# Tuning a nanobody against ribosomal protein L7

One glutamate supplies the only acidic side chain at this site, a patch of helices and loops on 50S ribosomal protein L7 from an Acholeplasmataceae bacterium. The binder is a nanobody (VHH).

Target sequence: MNRSKVLGYLGLARRANRLIAGSDAALWALSQGKARLVFIASDAARNTVNKFANKCHASNVPMINEYSSEELSKAIGKTLCKVLTVTDRGFSQAILGQLNGGIK

Starting nanobody: QVQLVESGGGLVQAGDSLTLSCAASGRTFSIYAVGWFRQHPGKEREFVASIYLSLGLTYYADSVKGRFTISRDDVKNMVYLQMNSLKPEDTAVYYCAAQEGYMISFRPENYDYWGQGTQVTVSS

Co-folded model of the target and the binder:
Amino acid sequence: MNRSKVLGYLGLARRANRLIAGSDAALWALSQGKARLVFIASDAARNTVNKFANKCHASNVPMINEYSSEELSKAIGKTLCKVLTVTDRGFSQAILGQLNGGIK
Amino acid sequence: QVQLVESGGGLVQAGDSLTLSCAASGRTFSIYAVGWFRQHPGKEREFVASIYLSLGLTYYADSVKGRFTISRDDVKNMVYLQMNSLKPEDTAVYYCAAQEGYMISFRPENYDYWGQGTQVTVSS
């Protein structure tokens, strides 16, 4: 399945300083109203997924759980990334529009 | 607790249309998303379409895009799947599923409630 367009947008968002990585950074961005879209790795622990699902619901921020930690980390040129936060509405809307490209 | 009941399945000929309905009851205020999945004989359930109620977004599998339309009626707590230009390969049991989790997902394991399924059979 071709997932490259979504992952490509994550790389672009990182280079534009419109993406932050890590659990603590995501919680901060959600609390400050700066988060626009959150990625949680598909191989993250269920408790972590549920925690972020609750936080994202409270902040009315969509969450995506379709990509592995390996895919997310490679997309932004890092290792061991399980949580990414897009902080820009434009990138968020572009990514949401491309999600069907990742479905078989 | 949420209960889902599908209806509208049946036997049709290739090229025909069908509308599937999904009736939700119980604590429906907690539902974030509704999806349709289908299961071909001997295969795992596969994603067909989804609608995200507060976001106003819809998604479709490539195999049905342009032919199927998901929609909702919030007053009646109904979600519909309009299936046009049906093909024999659309033959499957169709399941309605609902998600309380606040996520965009096309994987069955992320959906919390499931209906019993309704059979759609498309003959040539």
């Amino acid at each position: 399945m071709n997932r490259s367009k979504v992952l490509g947008y994550l790389g672009l968002a990182r280079r534009a300083n419109r993406l932050i990585a890590g659990s603590d950074a995501a919680l901060w961005a959600l609390s400050q109203g700066k988060a626009r879209l959150v990625f949680i790795a598909s191989d993250a622990a269920r408790n972590t997924v549920n925690k972020f699902a609750n936080k994202c619901h409270a902040s009315n921020v969509p969450m995506i759980n379709e990509y592995s930690s390996e895919e997310l980390s490679k997309a932004i040129g890092k290792t061991l990334c399980k949580v990414l936060t897009v902080t820009d509405r434009g990138f968020s809307q572009a990514i949401l529009g491309q999600l069907n490209g990742g479905i078989k | 607790q949420v209960q889902l009941v599908e209806s509208g399945g049946g036997l049709v000929q290739a090229g025909d249309s069908l509308t599937l309905s999904c009736a939700a009851s119980g604590r429906t205020f907690s539902i974030y998303a509704v999806g349709w999945f289908r299961q071909h004989p001997g295969k795992e359930r596969e994603f067909v379409a989804s609608i995200y109620l507060s976001l106003g977004l819809t998604y479709y599998a490539d195999s049905v895009k342009g032919r199927f339309t998901i929609s909702r009626d919030d007053v009646k707590n109904m979600v519909y799947l309009q299936m046009n230009s049906l093909k024999p390969e659309d033959t499957a049991v169709y399941y309605c599923a609902a998600q309380e989790g606040y996520m965009i997902s096309f994987r069955p394991e992320n959906y919390d409630y499931w209906g019993q399924g309704t059979q759609v059979t498309v003959s040539s």

All structures and binding changes here come from computer prediction, with nothing measured in the lab. Numbering runs sequentially along each chain rather than following an antibody scheme. Every change is in the nanobody, and each mutant is built on and compared with the template, the best design so far.

At the start, CDR3 lies along the target's Pro62 to Glu66 loop, while Tyr59 of CDR2 rests on target Leu96, Leu99 and Asn100.

## 1. M103I

M103I is predicted to be harmless. The original CDR3 methionine packs against target Met63, and the shorter, branched isoleucine keeps that contact while also touching target Ala53. Either hydrophobic side chain seems to serve here, and the template keeps Met103.

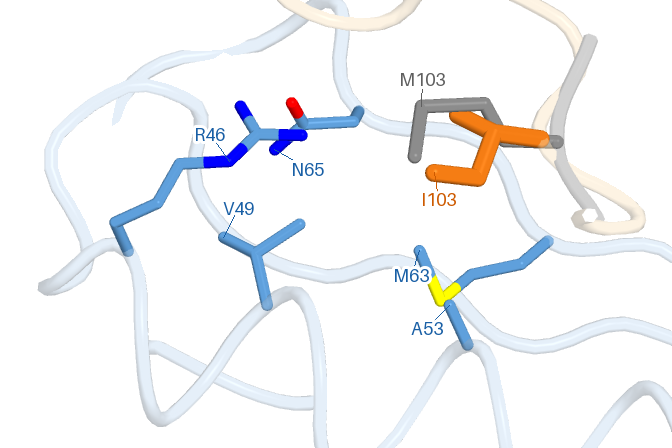
M103I near target Ala53 and Met63, with the old side chain in gray, the new one in orange and target residues in blue. The close-ups each come from a single predicted structure, whose polar contacts are dashed; the discussion ignores those that don't recur across predictions.

## 2. N110Y

With N110Y, the ranking is essentially unchanged. Asn110 in CDR3 only grazes target Arg46, Asn65 and Glu66, whereas tyrosine forms a hydrogen bond to Asn65. That bond may simply replace one to water, and the change is not kept.

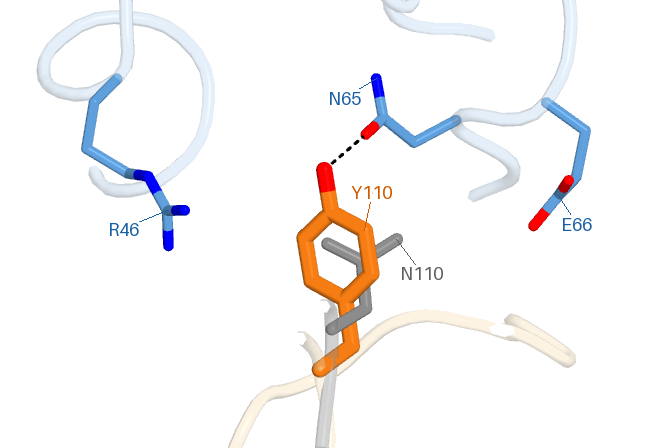
N110Y beside target Arg46, Asn65 and Glu66.

## 3. S105R

S105R performs on a par with the template in silico. In CDR3, the serine's hydrogen bond to target Glu66 becomes a salt bridge, joined by a hydrogen bond to target Asn65. Neighboring contacts reshuffle, with binder Arg107 losing its bond to the Asn65 backbone, so gains and losses may cancel. Ser105 stays.

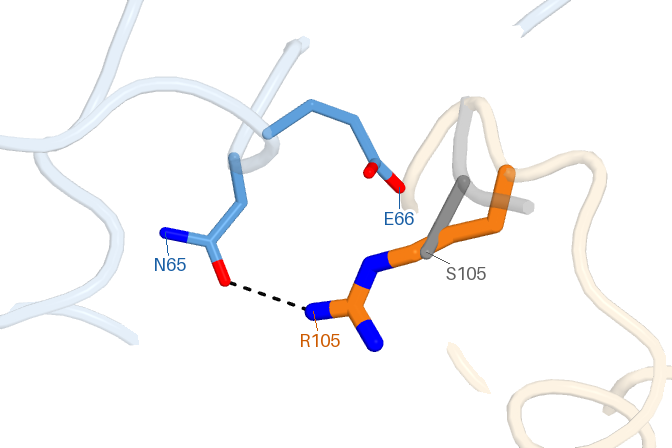
S105R with target Asn65 and Glu66.

## 4. Y102A

Y102A ranks about level with the template. This CDR3 tyrosine covers target Cys56, His57, Asn60, Val61 and Pro62 and hydrogen-bonds to Asn60. Alanine retains the packing on Cys56 and His57 and gains a backbone hydrogen bond with target Met63. The ring looks dispensable despite its broad footprint, though it stays in the template.

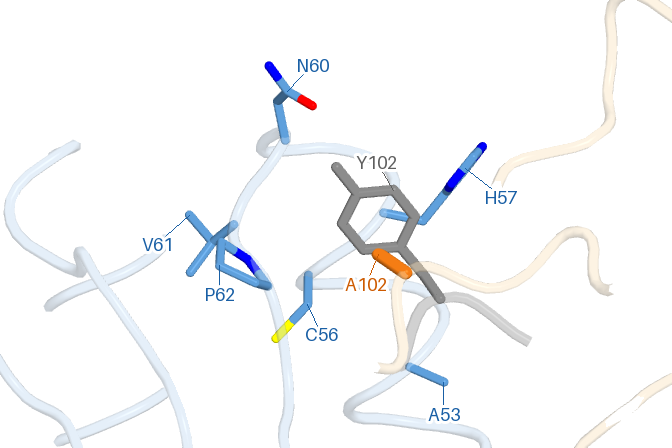
Y102A facing target Cys56, His57, Asn60, Val61 and Pro62.

## 5. F106L

F106L is predicted to be harmful. The CDR3 phenylalanine packs on target Leu99 and Ile103, while leucine settles against target Met1 and Glu66 instead. The backbone hydrogen bond to Glu66 survives. Leucine probably gives up hydrophobic packing without offering enough in return, and it is dropped.

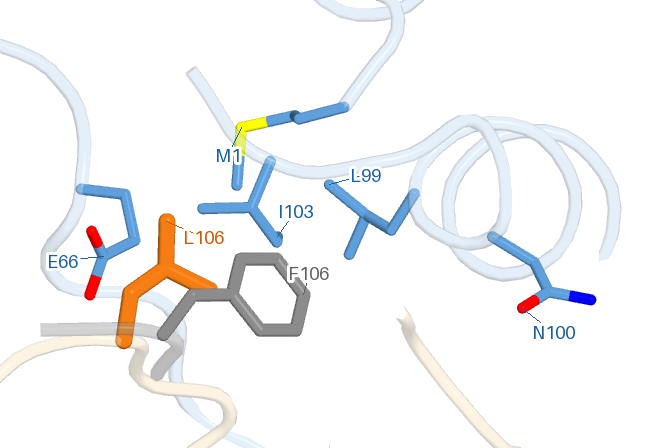
F106L among target Met1, Glu66, Leu99 and Ile103.

## 6. G101V

G101V outperforms the template by a wide margin in silico and becomes the new template. The CDR3 glycine has no stable contact, and valine only brushes target Asn50 and Ala53, too little to explain the gain.

Nearby, binder Ile104 gains a backbone hydrogen bond with target Asn65, and binder Met103 moves from target Met63 to Asn65. Replacing flexible glycine with a branched residue may steady CDR3 in a shape that pairs better with the target loop.

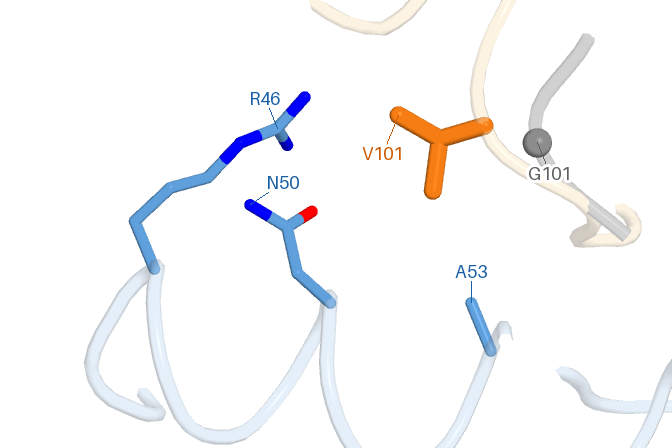
G101V near target Arg46, Asn50 and Ala53.

## 7. Y32S + V101I + F106M + D112T

Y32S + V101I + F106M + D112T ranks lower and is discarded. In CDR1, serine loses the tyrosine's hydrogen bond and packing with target His57. In CDR3, Ile101 reaches target Arg46, Met106 trades target Leu99 for Met1, and position 112 has no stable contact either way. The lost aromatic contacts are plausible causes, but no single change can be blamed.

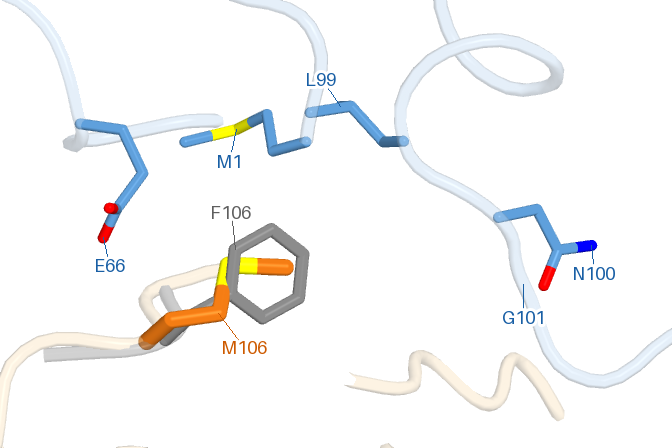
F106M with target Met1, Glu66 and Leu99.

## 8. M103I

On the Val101 template, M103I underperforms in silico. Isoleucine keeps the methionine's contact with target Asn65 and adds Met63, but binder Tyr32 lets go of target His57, and binder Tyr102 swaps its hydrogen bond from the target's Val61 backbone to Asn60. The same change was neutral earlier, so its effect seems to depend on the surrounding loop. Met103 remains.

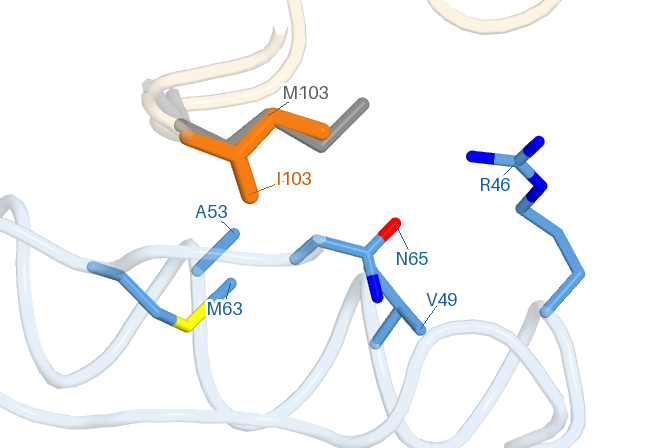
M103I on the Val101 template, near target Met63 and Asn65.

## 9. E100I + Y102L + M103I + F106R

E100I + Y102L + M103I + F106R, all in CDR3, is predicted to be helpful, and the whole set enters the template. The pose shifts. Ile100, replacing a glutamate with no stable contact, skims target His57, as does Leu102, which gives up the tyrosine's broad packing. Ile103 moves from target Asn65 to Ala53 and Met63, and binder Val101 now packs on Ala53 and His57.

Arg106 leaves target Leu99 but forms a salt bridge with Glu66, a compensation that leucine and methionine cannot offer. Both the charge pairing and the new hydrophobic fit may contribute, but their shares cannot be separated.

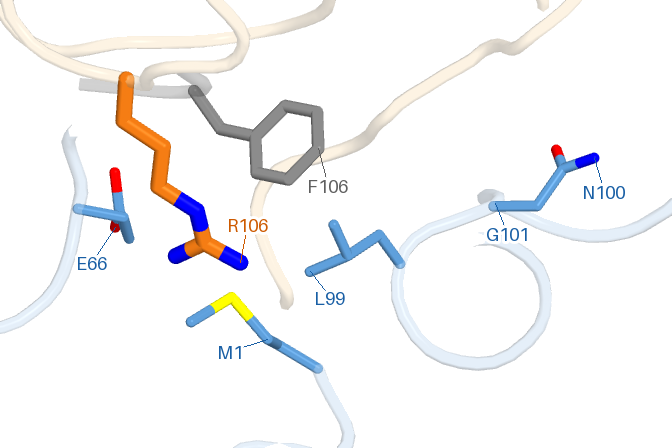
F106R beside target Met1, Glu66 and Leu99.

## 10. Y59P + V101T + S105N + E109Y

Y59P + V101T + S105N + E109Y ranks far lower and is not kept. Proline in CDR2 loses the tyrosine's packing on target Met1 and Leu99. In CDR3, Thr101 still touches target Ala53 and His57, but brings a hydroxyl to that contact. Asn105 hydrogen-bonds to target Asn65 in place of the serine's bond to its backbone.

Tyr109 hydrogen-bonds to target Arg46 but removes a negative charge beside it, and binder Asn110 loses its own bond to Arg46. Any of these could contribute to the drop.

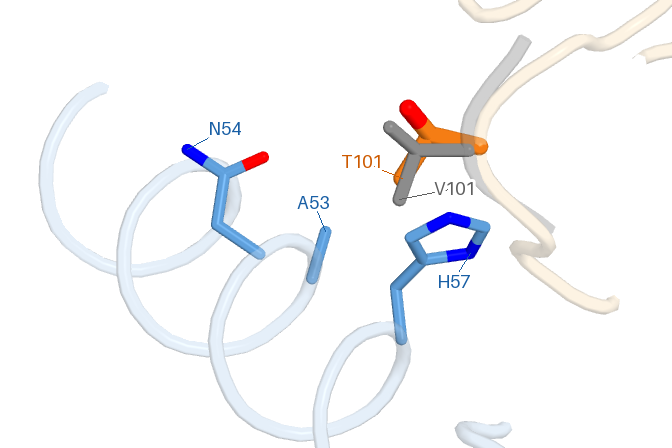
V101T against target Ala53, Asn54 and His57.

## 11. I104V

Trimming CDR3 with I104V is predicted to be harmful. Both residues make backbone hydrogen bonds with target Met63 and Asn65 and pack on Ile64, so the contacts do not explain the result. Valine, one carbon smaller, may fill the space less snugly. Ile104 stays.

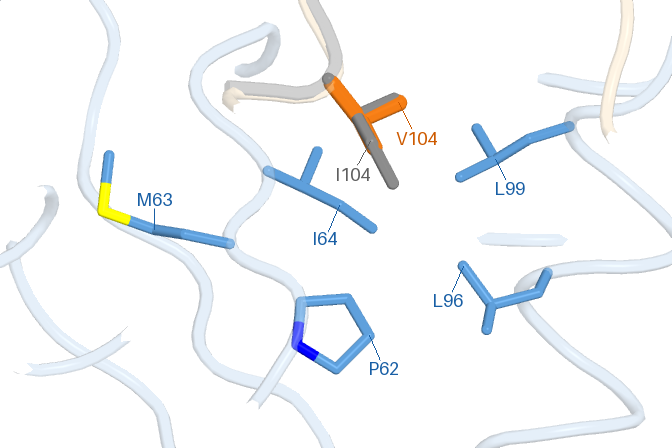
I104V alongside target Pro62, Met63 and Ile64.

## 12. T58L

T58L makes no appreciable difference to the ranking. Leucine loses the CDR2 threonine's side-chain hydrogen bond to target Asn100, while the backbone bonds to target Asn100 and Gly101 persist. The hydroxyl appears to add little, and the template is unchanged.

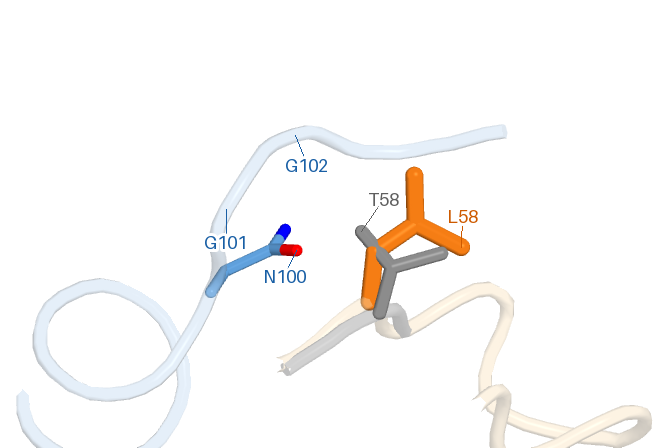
T58L next to target Asn100, Gly101 and Gly102.

## 13. L55S

L55S underperforms badly in silico. Leu55 in CDR2 packs against target Pro62, and the small, polar serine makes no lasting contact. A proline ring offers a nonpolar surface that suits leucine, so uncovering it is a likely cost, although an effect on the shape of CDR2 is also possible. Leu55 is retained.

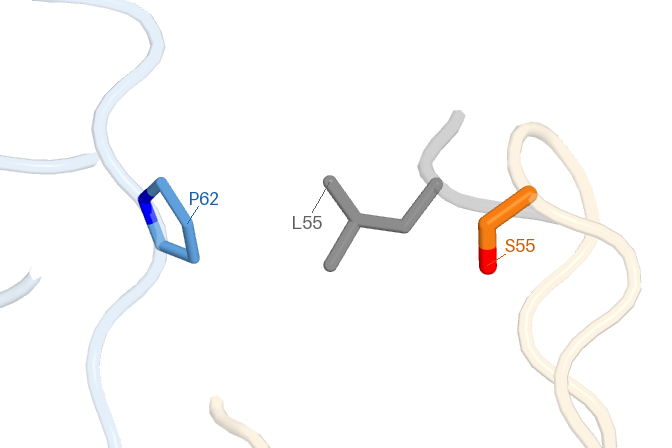
L55S opposite target Pro62.

## 14. I103L

I103L is predicted to be very harmful and is rejected. Leucine keeps the isoleucine's contact with target Met63 but loses Ala53. CDR3 also rearranges: binder Leu102 gains contacts with target His57, Pro62 and Met63, while binder Ser105 loses its hydrogen bond to the target's Asn65 backbone. Since the two residues are isomers, the branch position probably matters in this pose.

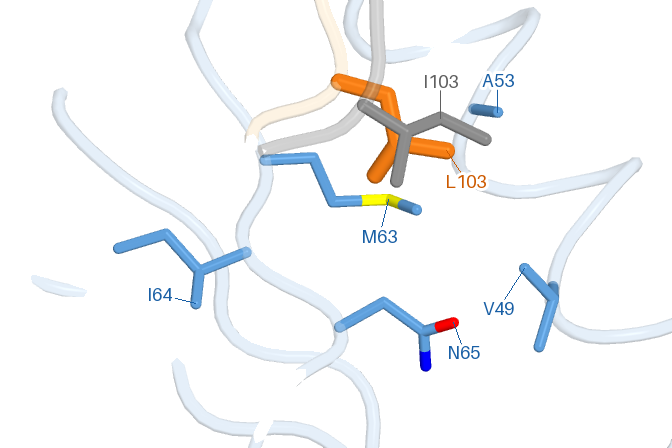
I103L near target Ala53, Met63 and Asn65.

## 15. Y59L

Y59L ranks higher and is carried into the template. The CDR2 tyrosine packs on target Met1 and Leu99, whereas leucine touches only Leu99. Next door, binder Thr58 gains a hydrogen bond to the backbone of target Gly101. A compact aliphatic side chain may fit against Leu99 more comfortably than the ring does.

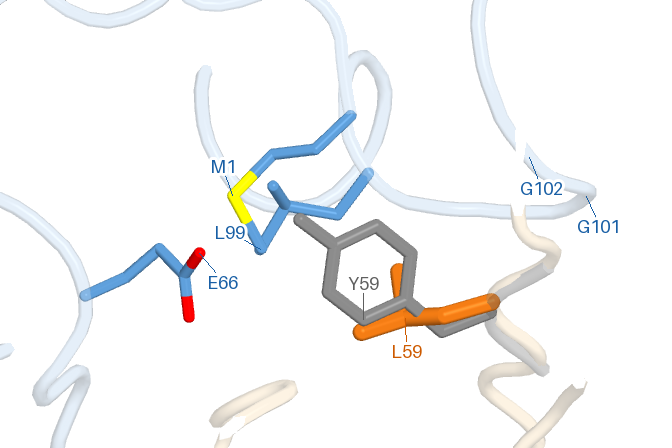
Y59L with target Met1, Leu99 and Gly101.

## 16. G56N + V101A + I103M + R106H

G56N + V101A + I103M + R106H heavily underperforms the template in silico and is set aside. Position 56 in CDR2 only brushes target Asn100, before and after. In CDR3, Ala101 and Met103 both lose target Ala53, though they keep His57 and Met63 respectively and Met103 adds Asn65.

His106 retains the backbone bond to target Glu66 but not the salt bridge. Weaker helix packing and the lost charge pair plausibly outweigh relief from a like-charge approach to target Arg3, though neither is isolated.

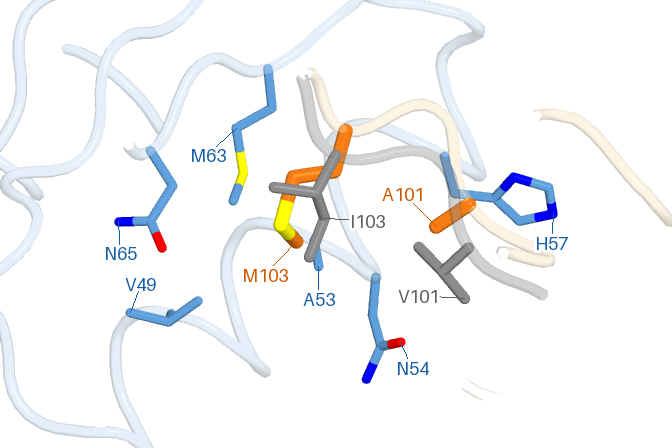
I103M and V101A facing target Ala53, His57, Met63 and Asn65.

## 17. T58L

On the Leu59 template, T58L is predicted to be harmless. The threonine's hydrogen bonds with target Gly101 disappear, and leucine merely grazes target Leu99 and Asn100. These CDR2 bonds therefore seem expendable and are unlikely to explain the gain from Y59L. Thr58 stays.

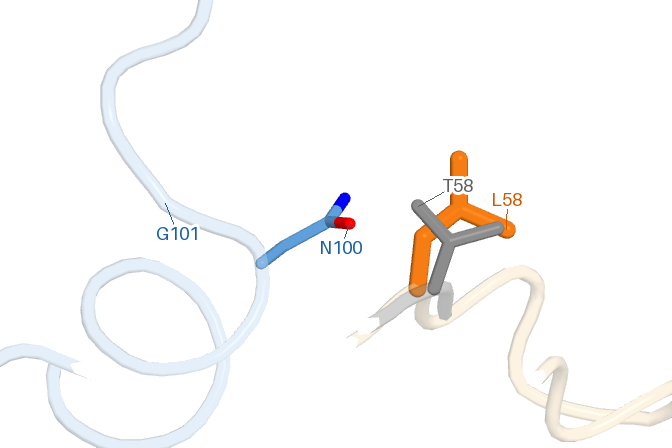
T58L on the Leu59 template, near target Asn100 and Gly101.

## 18. L59V + I103T + I104L + R106K

L59V + I103T + I104L + R106K ranks much lower and is discarded. In the template, Leu59 of CDR2 packs on target Leu99, while the CDR3 residues engage target Ala53 and the Met63 to Glu66 stretch. The mutant's binding pose is too uncertain for new contacts to be read. Mostly conservative changes may add up when they all fall on contact positions.

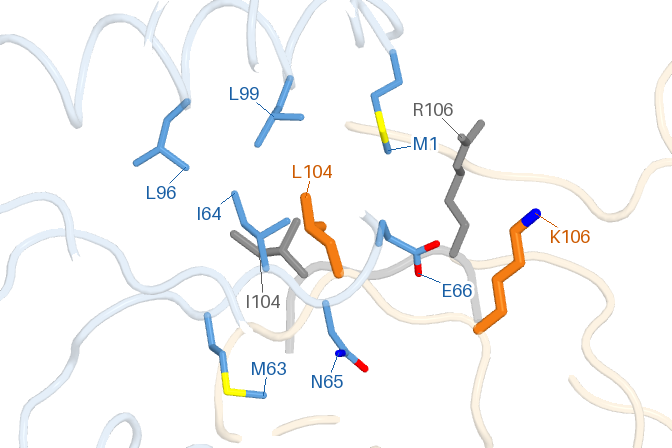
I104L and R106K with target Met63, Ile64, Asn65 and Glu66.

## 19. L59I

L59I matches the template in silico. Isoleucine packs on target Leu99 just as leucine does, and the loss of binder Thr58's hydrogen bond to the target's Gly101 backbone carries no evident cost. This CDR2 position seems to accept either isomer, and Leu59 is kept.

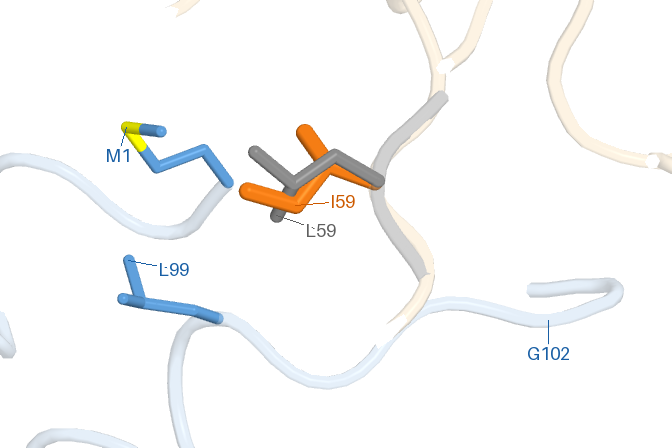
L59I near target Met1, Leu99 and Gly102.

## The best design

The best design is mutant 15, which carries Y59L + E100I + G101V + Y102L + M103I + F106R. It ranks far higher than the starting nanobody, and its interface is predicted with confidence.

Final sequence: QVQLVESGGGLVQAGDSLTLSCAASGRTFSIYAVGWFRQHPGKEREFVASIYLSLGLTLYADSVKGRFTISRDDVKNMVYLQMNSLKPEDTAVYYCAAQIVLIISRRPENYDYWGQGTQVTVSS

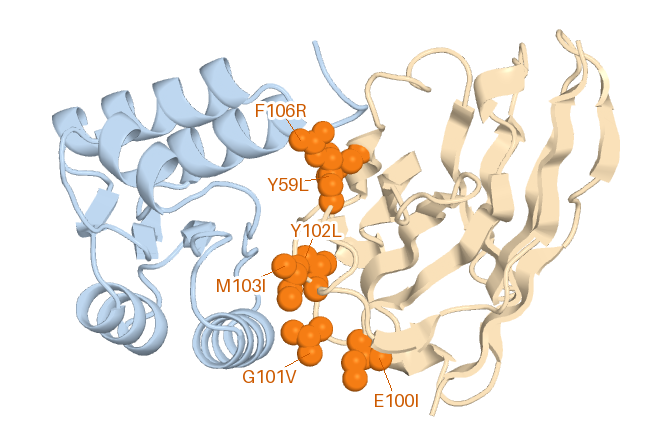
The final complex, with the target in pale blue, the binder in pale orange and side chains that differ from the start as orange spheres.

## What this target wants

The predictions favor a CDR3 that pairs backbone to backbone with target Met63 and Asn65, with isoleucine at binder position 104 packing on target Ile64. They also favor branched hydrophobic residues against the helix: Val101 on target Ala53 and His57 and, in the final pose, Ile103 on target Ala53 and Met63.

Binder Arg106 pairs with target Glu66, although its benefit is seen only alongside other changes. Binder Ser105, Arg107, Glu109 and Asn110 form a polar rim around target Ser42, Arg46 and Asn65. In CDR2, the predictions favor leucine at 55, by target Pro62, and leucine or isoleucine at 59, on target Leu99.

They disfavor glycine at binder position 101, serine at 55, valine at 104, and leucine at 103 or 106. Thr58's hydrogen bonds and the ring at 102 appear optional, and the extra polar contacts from Arg105 or Tyr110 bring no predicted gain. Hydrophobic fit and loop shape seem to matter more than additional hydrogen bonds.